# Reading an interface: a minibinder against an Arthrobacter DUF4365 protein

Our target is a DUF4365 domain-containing protein from Arthrobacter, possibly just one domain of it.

Target sequence: MEMTVTVASRGPARLPQTARQERYGLAYLSDVCADAGVGVVETRPGEDHYAIDAYVVLPIGLVPVQVKCTTKKFTVRDPKHINWPIEKPWWDKWCENTAPVFILLVHVPEDETTWIDFGSDDLTTHHTAAYWVEVDKTSDSVPTSIDLARSQRFTKDTIQEWQVIYERGIGRP

Starting binder: GLSREVAIRQLEAQIKVIRSQDPDVFDSSVVDELEALLRRLRESPDDDSEAGAARALDILRQAAALIERQQ

Predicted starting complex, target first:
């Protein structure tokens, strides 16, 4: 008879909230891409040479995406945008990229126990929405922040839009 | 049109990403094939013709197809 209490006496490891958000944001990108029938290649932790978290694999090439996950809400004062701070080292690397760069903001509730609802016998609900913006490389100065528009929802149809933008962008000097 | 220089930088970046991946996901033969495509691109004529742009784009499409097959 084998007696082991090690697994039962220790609960699952708990990541800090910021690490949970990072993993969830990448997972959400992957879910939407799977729904669209396209692959994703994630950058390994610590190998962030281009400030890019993932690449969406399209027939025309690898589309670079920086993923942010936030609990920040649309407010009464600004109901149409979420403002996200930019660090100069990120911006400089994005501007050096010869491909169009996309920023994906994945929103989750502040209460992490409500991110995914398992209450239905036959259905799982993600309490998540995502929004995107293309990095404007024509800017003369590094912005301190960018706005992500509520109307610019990231869905599986967005992947086709990214393909069009990518094709146009790689043709530029 | 797509320049050879831009296509080279794109393919170099893609190879760097793929080389960093788990070899159980992306076999070393994939990296070898991508490197061969990069050599073809580097050895191609450096002109601004429509034919040159089409050739560079075709090489990028072949690279993406190799990566896609590993998904």
């Amino acid at each position: 008879m084998e007696m082991t209490v090690t697994v039962a006496s220790r609960g699952p490891a708990r990541l800090p909230q910021t690490a949970r958000q990072e993993r969830y944001g990448l997972a959400y990108l992957s879910d939407v891409c799977a729904d669209a029938g396209v692959g994703v290649v994630e950058t390994r932790p610590g190998e962030d040479h281009y400030a890019i978290d993932a690449y969406v694999v399209l027939p025309i090439g690898l589309v670079p995406v920086q993923v942010k996950c936030t609990t920040k809400k649309f407010t009464v004062r600004d109901p149409k945008h979420i403002n996200w701070p930019i660090e100069k080292p990120w911006w400089d690397k994005w501007c050096e990229n010869t491909a169009p760069v996309f920023i994906l903001l994945v929103h989750v509730p502040e209460d992490e126990t409500t991110w995914i609802d398992f209450g239905s016998d036959d259905l799982t609900t993600h309490h998540t929405a995502a929004y995107w913006v293309e990095v404007d490389k024509t800017s003369d100065s590094v912005p301190t922040s960018i706005d992500l528009a509520r109307s610019q929802r990231f869905t599986k149809d967005t992947i086709q839009e990214w393909q069009v933008i990518y094709e146009r962008g790689i043709g530029r000097p | 049109g797509l320049s050879r220089e831009v296509a080279i930088r794109q393919l170099e970046a893609q190879i760097k990403v793929i080389r960093s991946q788990d070899p159980d996901v992306f076999d070393s033969s994939v990296v070898d094939e991508l490197e061969a495509l990069l050599r073809r691109l580097r050895e191609s004529p450096d002109d601004d013709s429509e034919a040159g742009a089409a050739r560079a784009l075709d090489i990028l499409r072949q690279a993406a197809a190799l990566i896609e097959r590993q998904q």

The 71-residue binder lays its first helix across the target's Thr98, Tyr166, Tyr50, Leu62 and Tyr55. The following loop meets the target strand around Val41, and the third helix rests against the target's Val57, Pro59 and Leu62. All structures and outcomes here are model predictions, untested by experiment.

Each mutant changes the baseline, meaning the best binder so far, and is compared with it.

## 1. Arg61Ile

For Arg61Ile, predicted binding is much lower. Arg61, in the third helix, only grazes the target's Pro59, yet the mutant has no reliable placement. So faint a contact does not explain the loss.

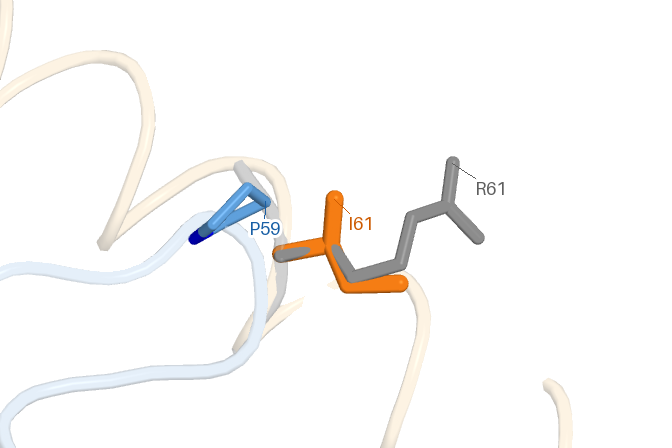
Arg61Ile overlaid on the baseline pose near target Pro59, with the old side chain gray, the new one orange and the target blue. In every panel, a dashed line is a polar contact in that particular model; only those that persist from model to model count as bonds in the text.

## 2. Glu68Leu

Introduce Glu68Leu and you get a decline in predicted binding. Glu68, further along that helix, brushes the target's Val57. Leucine might seem a natural partner for valine, but the complex becomes uncertain, and the contacts do not say why.

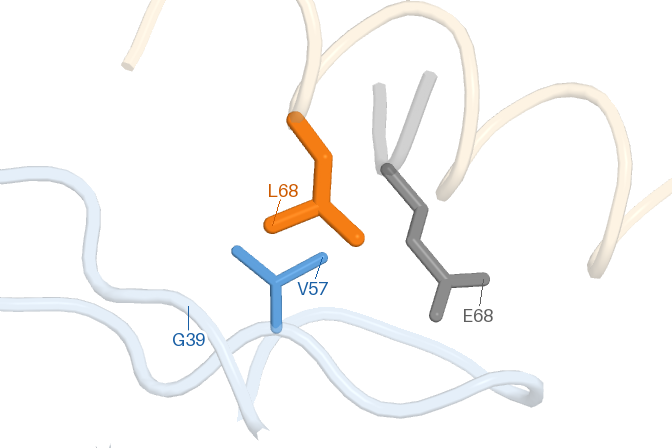
Glu68Leu with target Gly39 and Val57.

## 3. Gln21Tyr

Consider Gln21Tyr. Predicted verdict: a large loss. In the loop after the first helix, Gln21 packs against the target's Val41 and hydrogen-bonds to the backbone of its Glu42. Tyrosine yields no dependable pose, perhaps because its rigid ring cannot put a polar group where the amide sits.

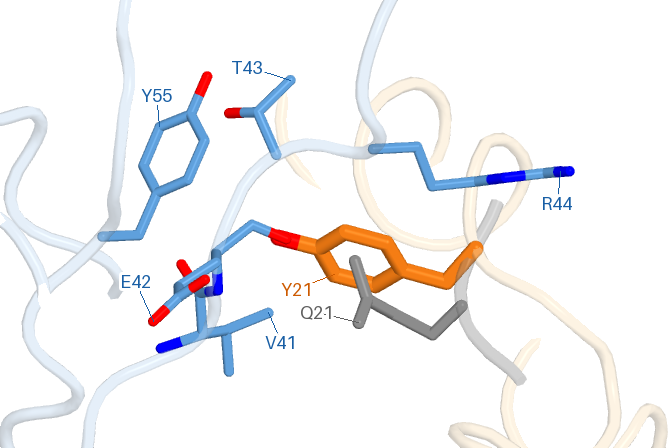
Gln21Tyr with target Val41, Glu42, Arg44 and Tyr55.

## 4. Lys16Arg and Ala64Lys

Lys16Arg with Ala64Lys: a worse binder, by prediction. Lys16 in the first helix leans on the target's His49, and Ala64 in the third on its Pro59. The mutant's placement is unclear. Lysine may crowd the space alanine fills, but either change could be responsible.

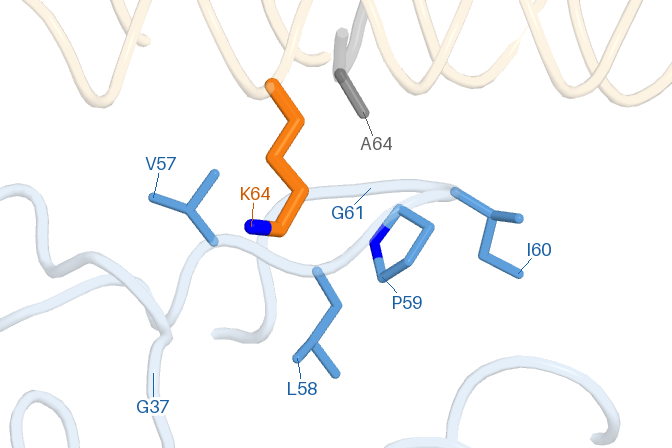
Ala64Lys beside target residues Val57 through Gly61.

## 5. Leu2Gln

For Leu2Gln, predicted binding is about steady. Leu2, in the opening loop, rests on the target's Ile170, whereas glutamine finds no lasting partner. The binder's Ser3 gains a hydrogen bond to that isoleucine's backbone, possibly compensating, while other contacts come and go. We keep leucine.

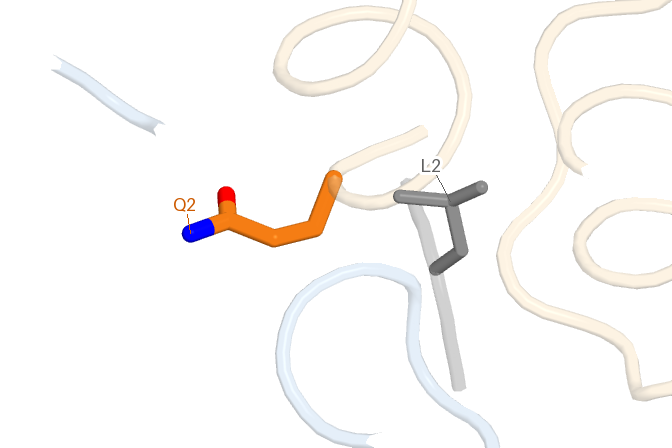
Leu2Gln, with the old binder overlaid on the new pose and no target residue close enough to draw.

## 6. Ser20Asn and Gln21Glu

Introduce Ser20Asn with Gln21Glu and predicted binding falls steeply, with no trustworthy pose. Ser20, ending the first helix, touches the target's Glu47 and bonds through its own backbone to the target's Arg44. At position 21, glutamate keeps glutamine's shape but cannot donate a hydrogen bond to a backbone carbonyl. That may matter, though the changes are not separated.

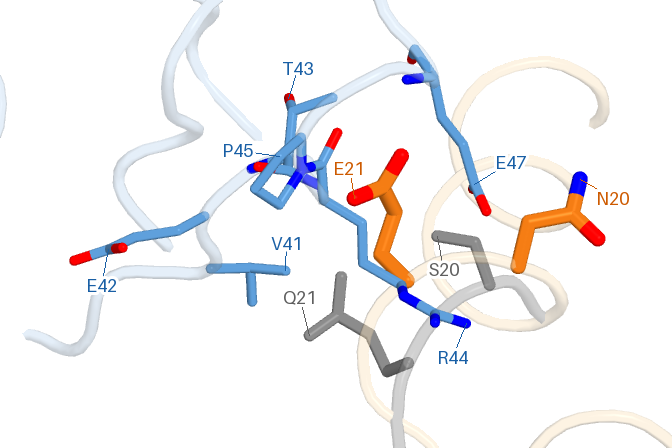
Ser20Asn and Gln21Glu overlaid on the baseline pose, near target Val41, Glu42, Arg44 and Glu47.

## 7. Val17Lys and Ala64Arg

Take Val17Lys with Ala64Arg. Computed verdict: a heavy loss. Val17 in the first helix packs against the target's Tyr55, and Ala64 against its Pro59. Both compact, nonpolar side chains become long and charged, and the model cannot place the binder reliably. Burying either charge could be costly.

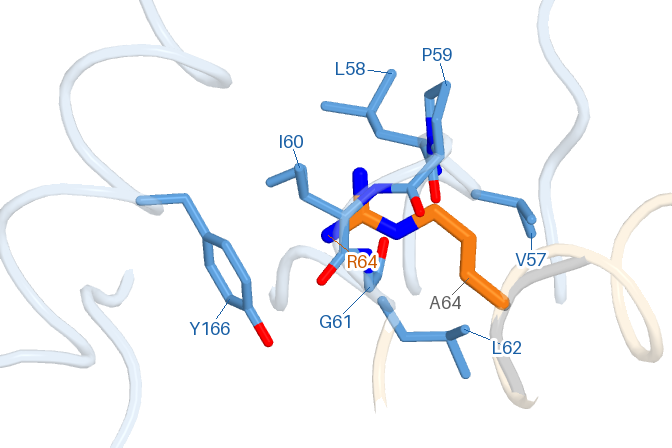
Ala64Arg overlaid on the baseline pose, near target Pro59, Ile60, Leu62 and Tyr166.

## 8. Gln21Met

Gln21Met: a weaker predicted binder, without a settled pose. Methionine is flexible and close to glutamine in size, but lacks the amide that bonds to the target's Glu42 backbone. Together with the tyrosine result, this suggests that packing on the target's Val41 is not enough.

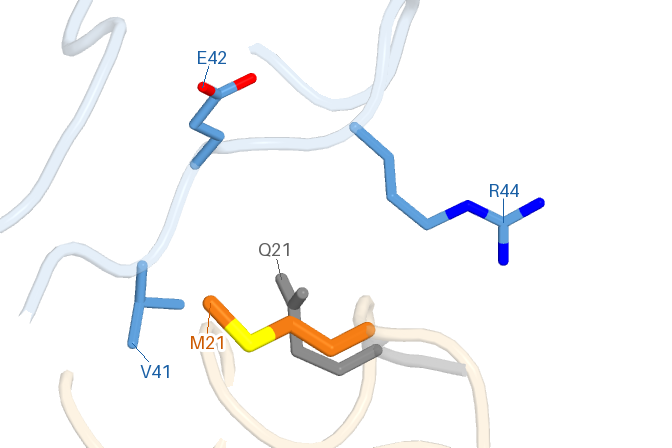
Gln21Met overlaid on the baseline pose, near target Val41, Glu42 and Arg44.

## 9. Gln10His

For Gln10His, predicted binding is higher. Gln10, in the first helix, hydrogen-bonds to the target's Thr98 and Tyr166 and touches its Ala99. Histidine keeps both bonds and packs on Thr98 and Ile170 instead, so its ring plausibly adds useful surface without sacrificing polarity. The binder's Gln14 also gains a bond to the target's Leu62 backbone, while its Gln71 loses one to Val40. His10 enters the baseline.

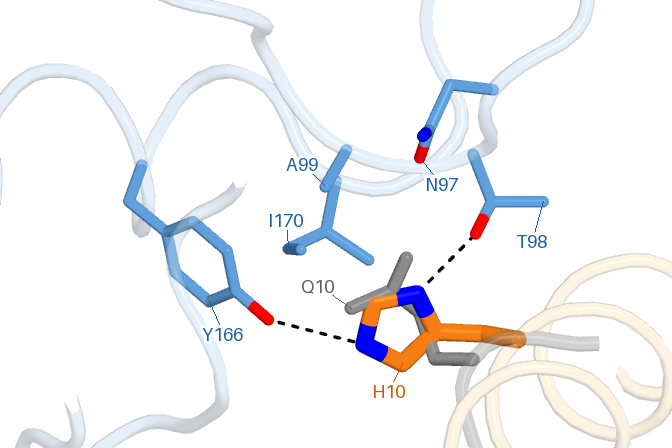
Gln10His with target Thr98, Ala99, Tyr166 and Ile170.

## 10. Ala64Asn and Glu68Ala

Introduce Ala64Asn with Glu68Ala and predicted binding declines. In this baseline, Ala64 contacts the target's Ile60, and Glu68 its Val57 and Pro59. Asparagine shifts to the target's Gly61, while the short Ala68 hardly reaches Val57. A salt bridge from binder Arg61 to target Glu167 disappears, as does the Gln14 hydrogen bond. The third helix seems less well seated.

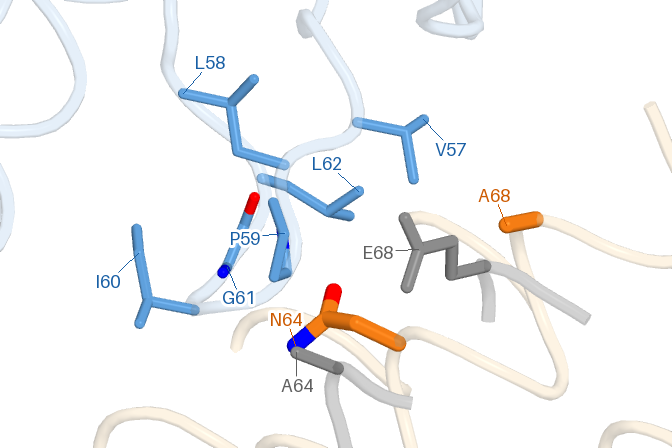
Ala64Asn and Glu68Ala beside target residues Val57 through Leu62.

## 11. Asp22Ser and Glu68Gln

Next, Asp22Ser with Glu68Gln. Modelled verdict: a loss. Loop position 22 only skims the target's Arg44 before and after, although serine removes a potentially helpful negative charge. Gln68 keeps the target's Val57 but loses Pro59, and the Gln14 hydrogen bond goes again. We cannot apportion the effect.

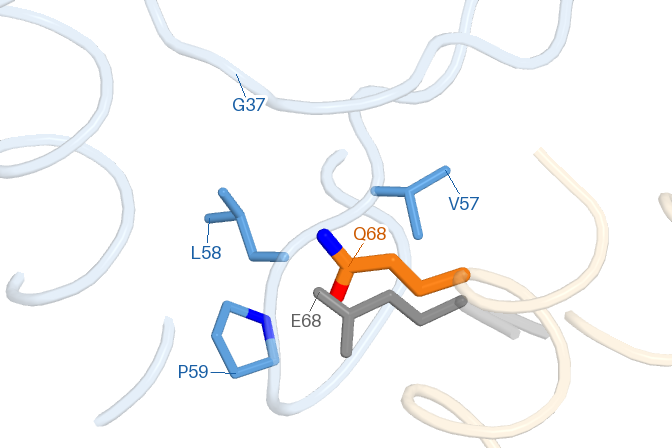
Glu68Gln with target Gly37, Val57, Leu58 and Pro59.

## 12. Gln14His

Gln14His: a poorer binder in the model. In the first helix, both residues pack on the target's Leu62 and bond to its backbone, so local contacts do not explain the result. Elsewhere, the binder's Arg61 loses its salt bridge and its Val6 leaves the target's Gly171. The stiffer ring may nudge the whole binder.

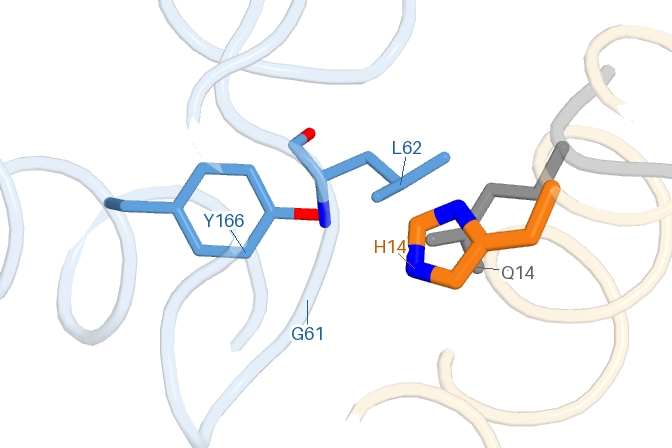
Gln14His with target Gly61, Leu62 and Tyr166.

## 13. Ser20Glu and Gln21Ile

For Ser20Glu with Gln21Ile, predicted binding is far lower, and the pose is unresolved. Glu20 could be repelled by the target's Glu47, which serine touches. Isoleucine, meanwhile, cannot reproduce the Gln21 side-chain bond to the target's Glu42 backbone. Either could account for the loss.

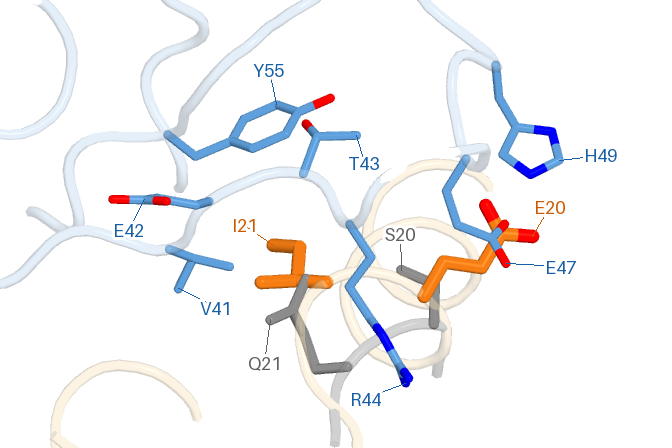
Ser20Glu and Gln21Ile overlaid on the baseline pose, near target Val41, Glu42, Arg44 and Glu47.

## 14. Arg9Phe and Lys16Leu

Introduce Arg9Phe with Lys16Leu and predicted binding drops sharply, leaving no convincing pose. In the first helix, Arg9 bonds to the target's Glu96 backbone and rests on its Thr98, while Lys16 lies against its His49 and Tyr50. Both replacements discard a positive charge and hydrogen-bond donors, which this fairly polar surface may favor.

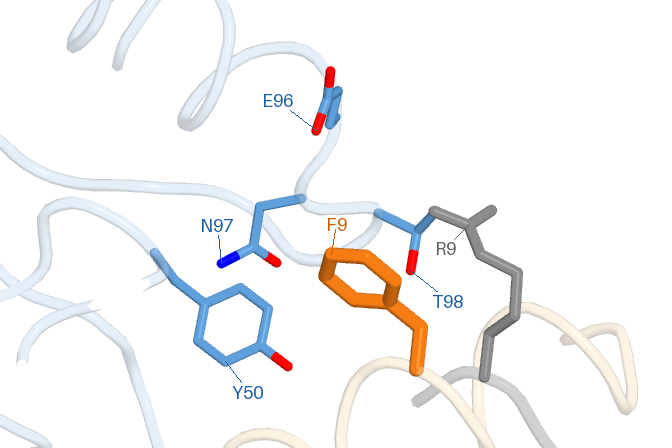
Arg9Phe with target Tyr50, Glu96, Asn97 and Thr98.

## 15. Ala13Met

Now Ala13Met. Predicted verdict: a gain. Ala13, midway along the first helix, scarcely reaches the target's Tyr50. Methionine packs against that ring and against the target's Asn97 and Thr98, so its long, flexible side chain appears to fill unused space. Met13 joins His10 in the baseline.

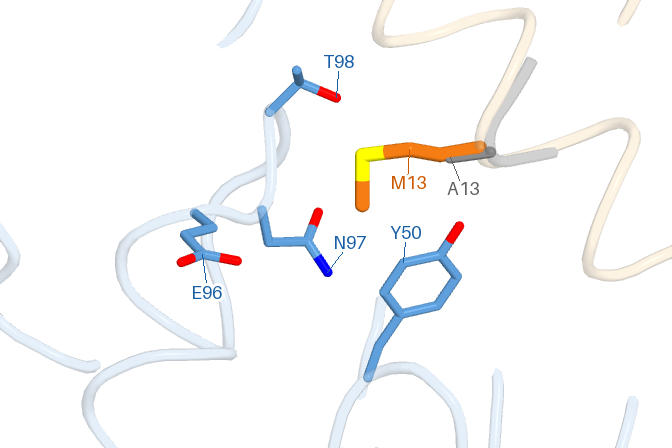
Ala13Met with target Tyr50, Glu96, Asn97 and Thr98.

## 16. His10Gln and Leu57Trp

His10Gln with Leu57Trp: a better binder, by prediction. The restored Gln10 keeps the bonds to the target's Thr98 and Tyr166 but packs less widely. In the third helix, Leu57 has no stable contact, whereas tryptophan spans the target's Ile60, Glu167 and Ile170. The binder's Gly1 and Leu2 gain backbone bonds to the target's Gly171, though Met13 loses its Asn97 and Thr98 contacts.

Since histidine outperformed glutamine earlier, the broad tryptophan ring is the likelier source of the gain, but it is never tested alone. Both changes enter the baseline.

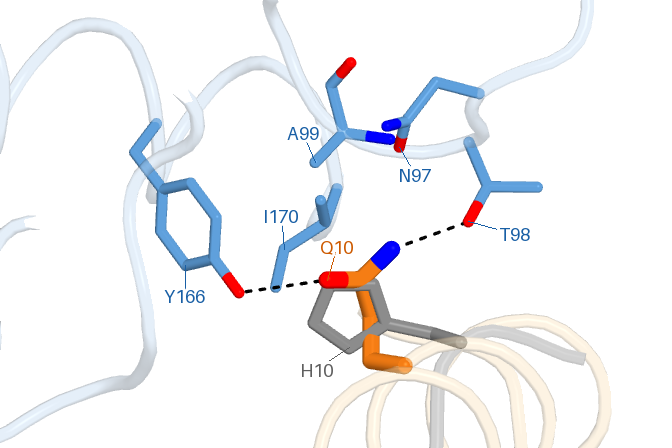
His10Gln with target Thr98, Ala99, Tyr166 and Ile170.

## 17. Gln10Asp

For Gln10Asp, predicted binding is lower. Aspartate still bonds to the target's Tyr166 but loses the bond to its Thr98 and the packing on its Ile170. Shorter than glutamine and, unlike glutamine or histidine, normally only an acceptor, it seems unable to bridge both partners.

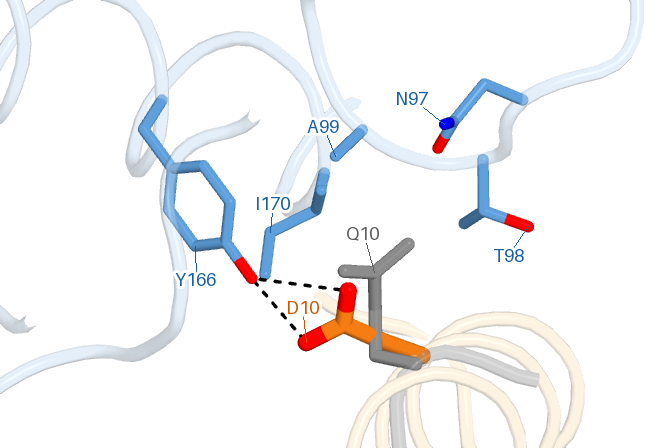
Gln10Asp with target Thr98, Ala99, Tyr166 and Ile170.

## What this target wants

The best design is mutant 16, which differs from the start by Ala13Met and Leu57Trp. Its modelled interface is confident, and it is predicted to bind far better than the starting design.

Final sequence: GLSREVAIRQLEMQIKVIRSQDPDVFDSSVVDELEALLRRLRESPDDDSEAGAARAWDILRQAAALIERQQ

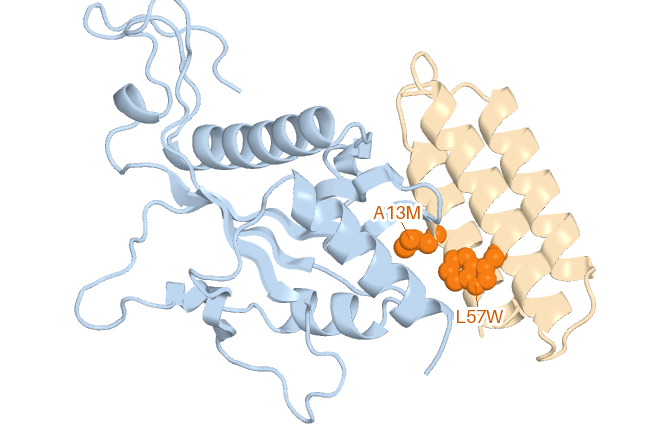
The final complex, with the target pale blue, the binder pale orange and the side chains that differ from the start as orange spheres.

The predictions favor large hydrophobic side chains where the binder falls short of the target: methionine at 13, against the target's Tyr50 and Tyr55, and probably tryptophan at 57, against its Ile60 and Ile170. They also favor precise polar anchors. Binder position 10 suits glutamine or histidine, bridging the target's Thr98 and Tyr166. Position 21 suits glutamine, bonding to the target's Glu42 backbone, and position 14 prefers glutamine to histidine beside the target's Leu62.

The models discourage aspartate at 10, every replacement tried at 21, and swapping the lightly contacting Arg61 or Glu68 for the hydrophobic residues tested. More tentatively, because the evidence comes from paired changes, they favor small residues at binder positions 20 and 64, a nonpolar one at 17, and keeping Arg9 and Lys16.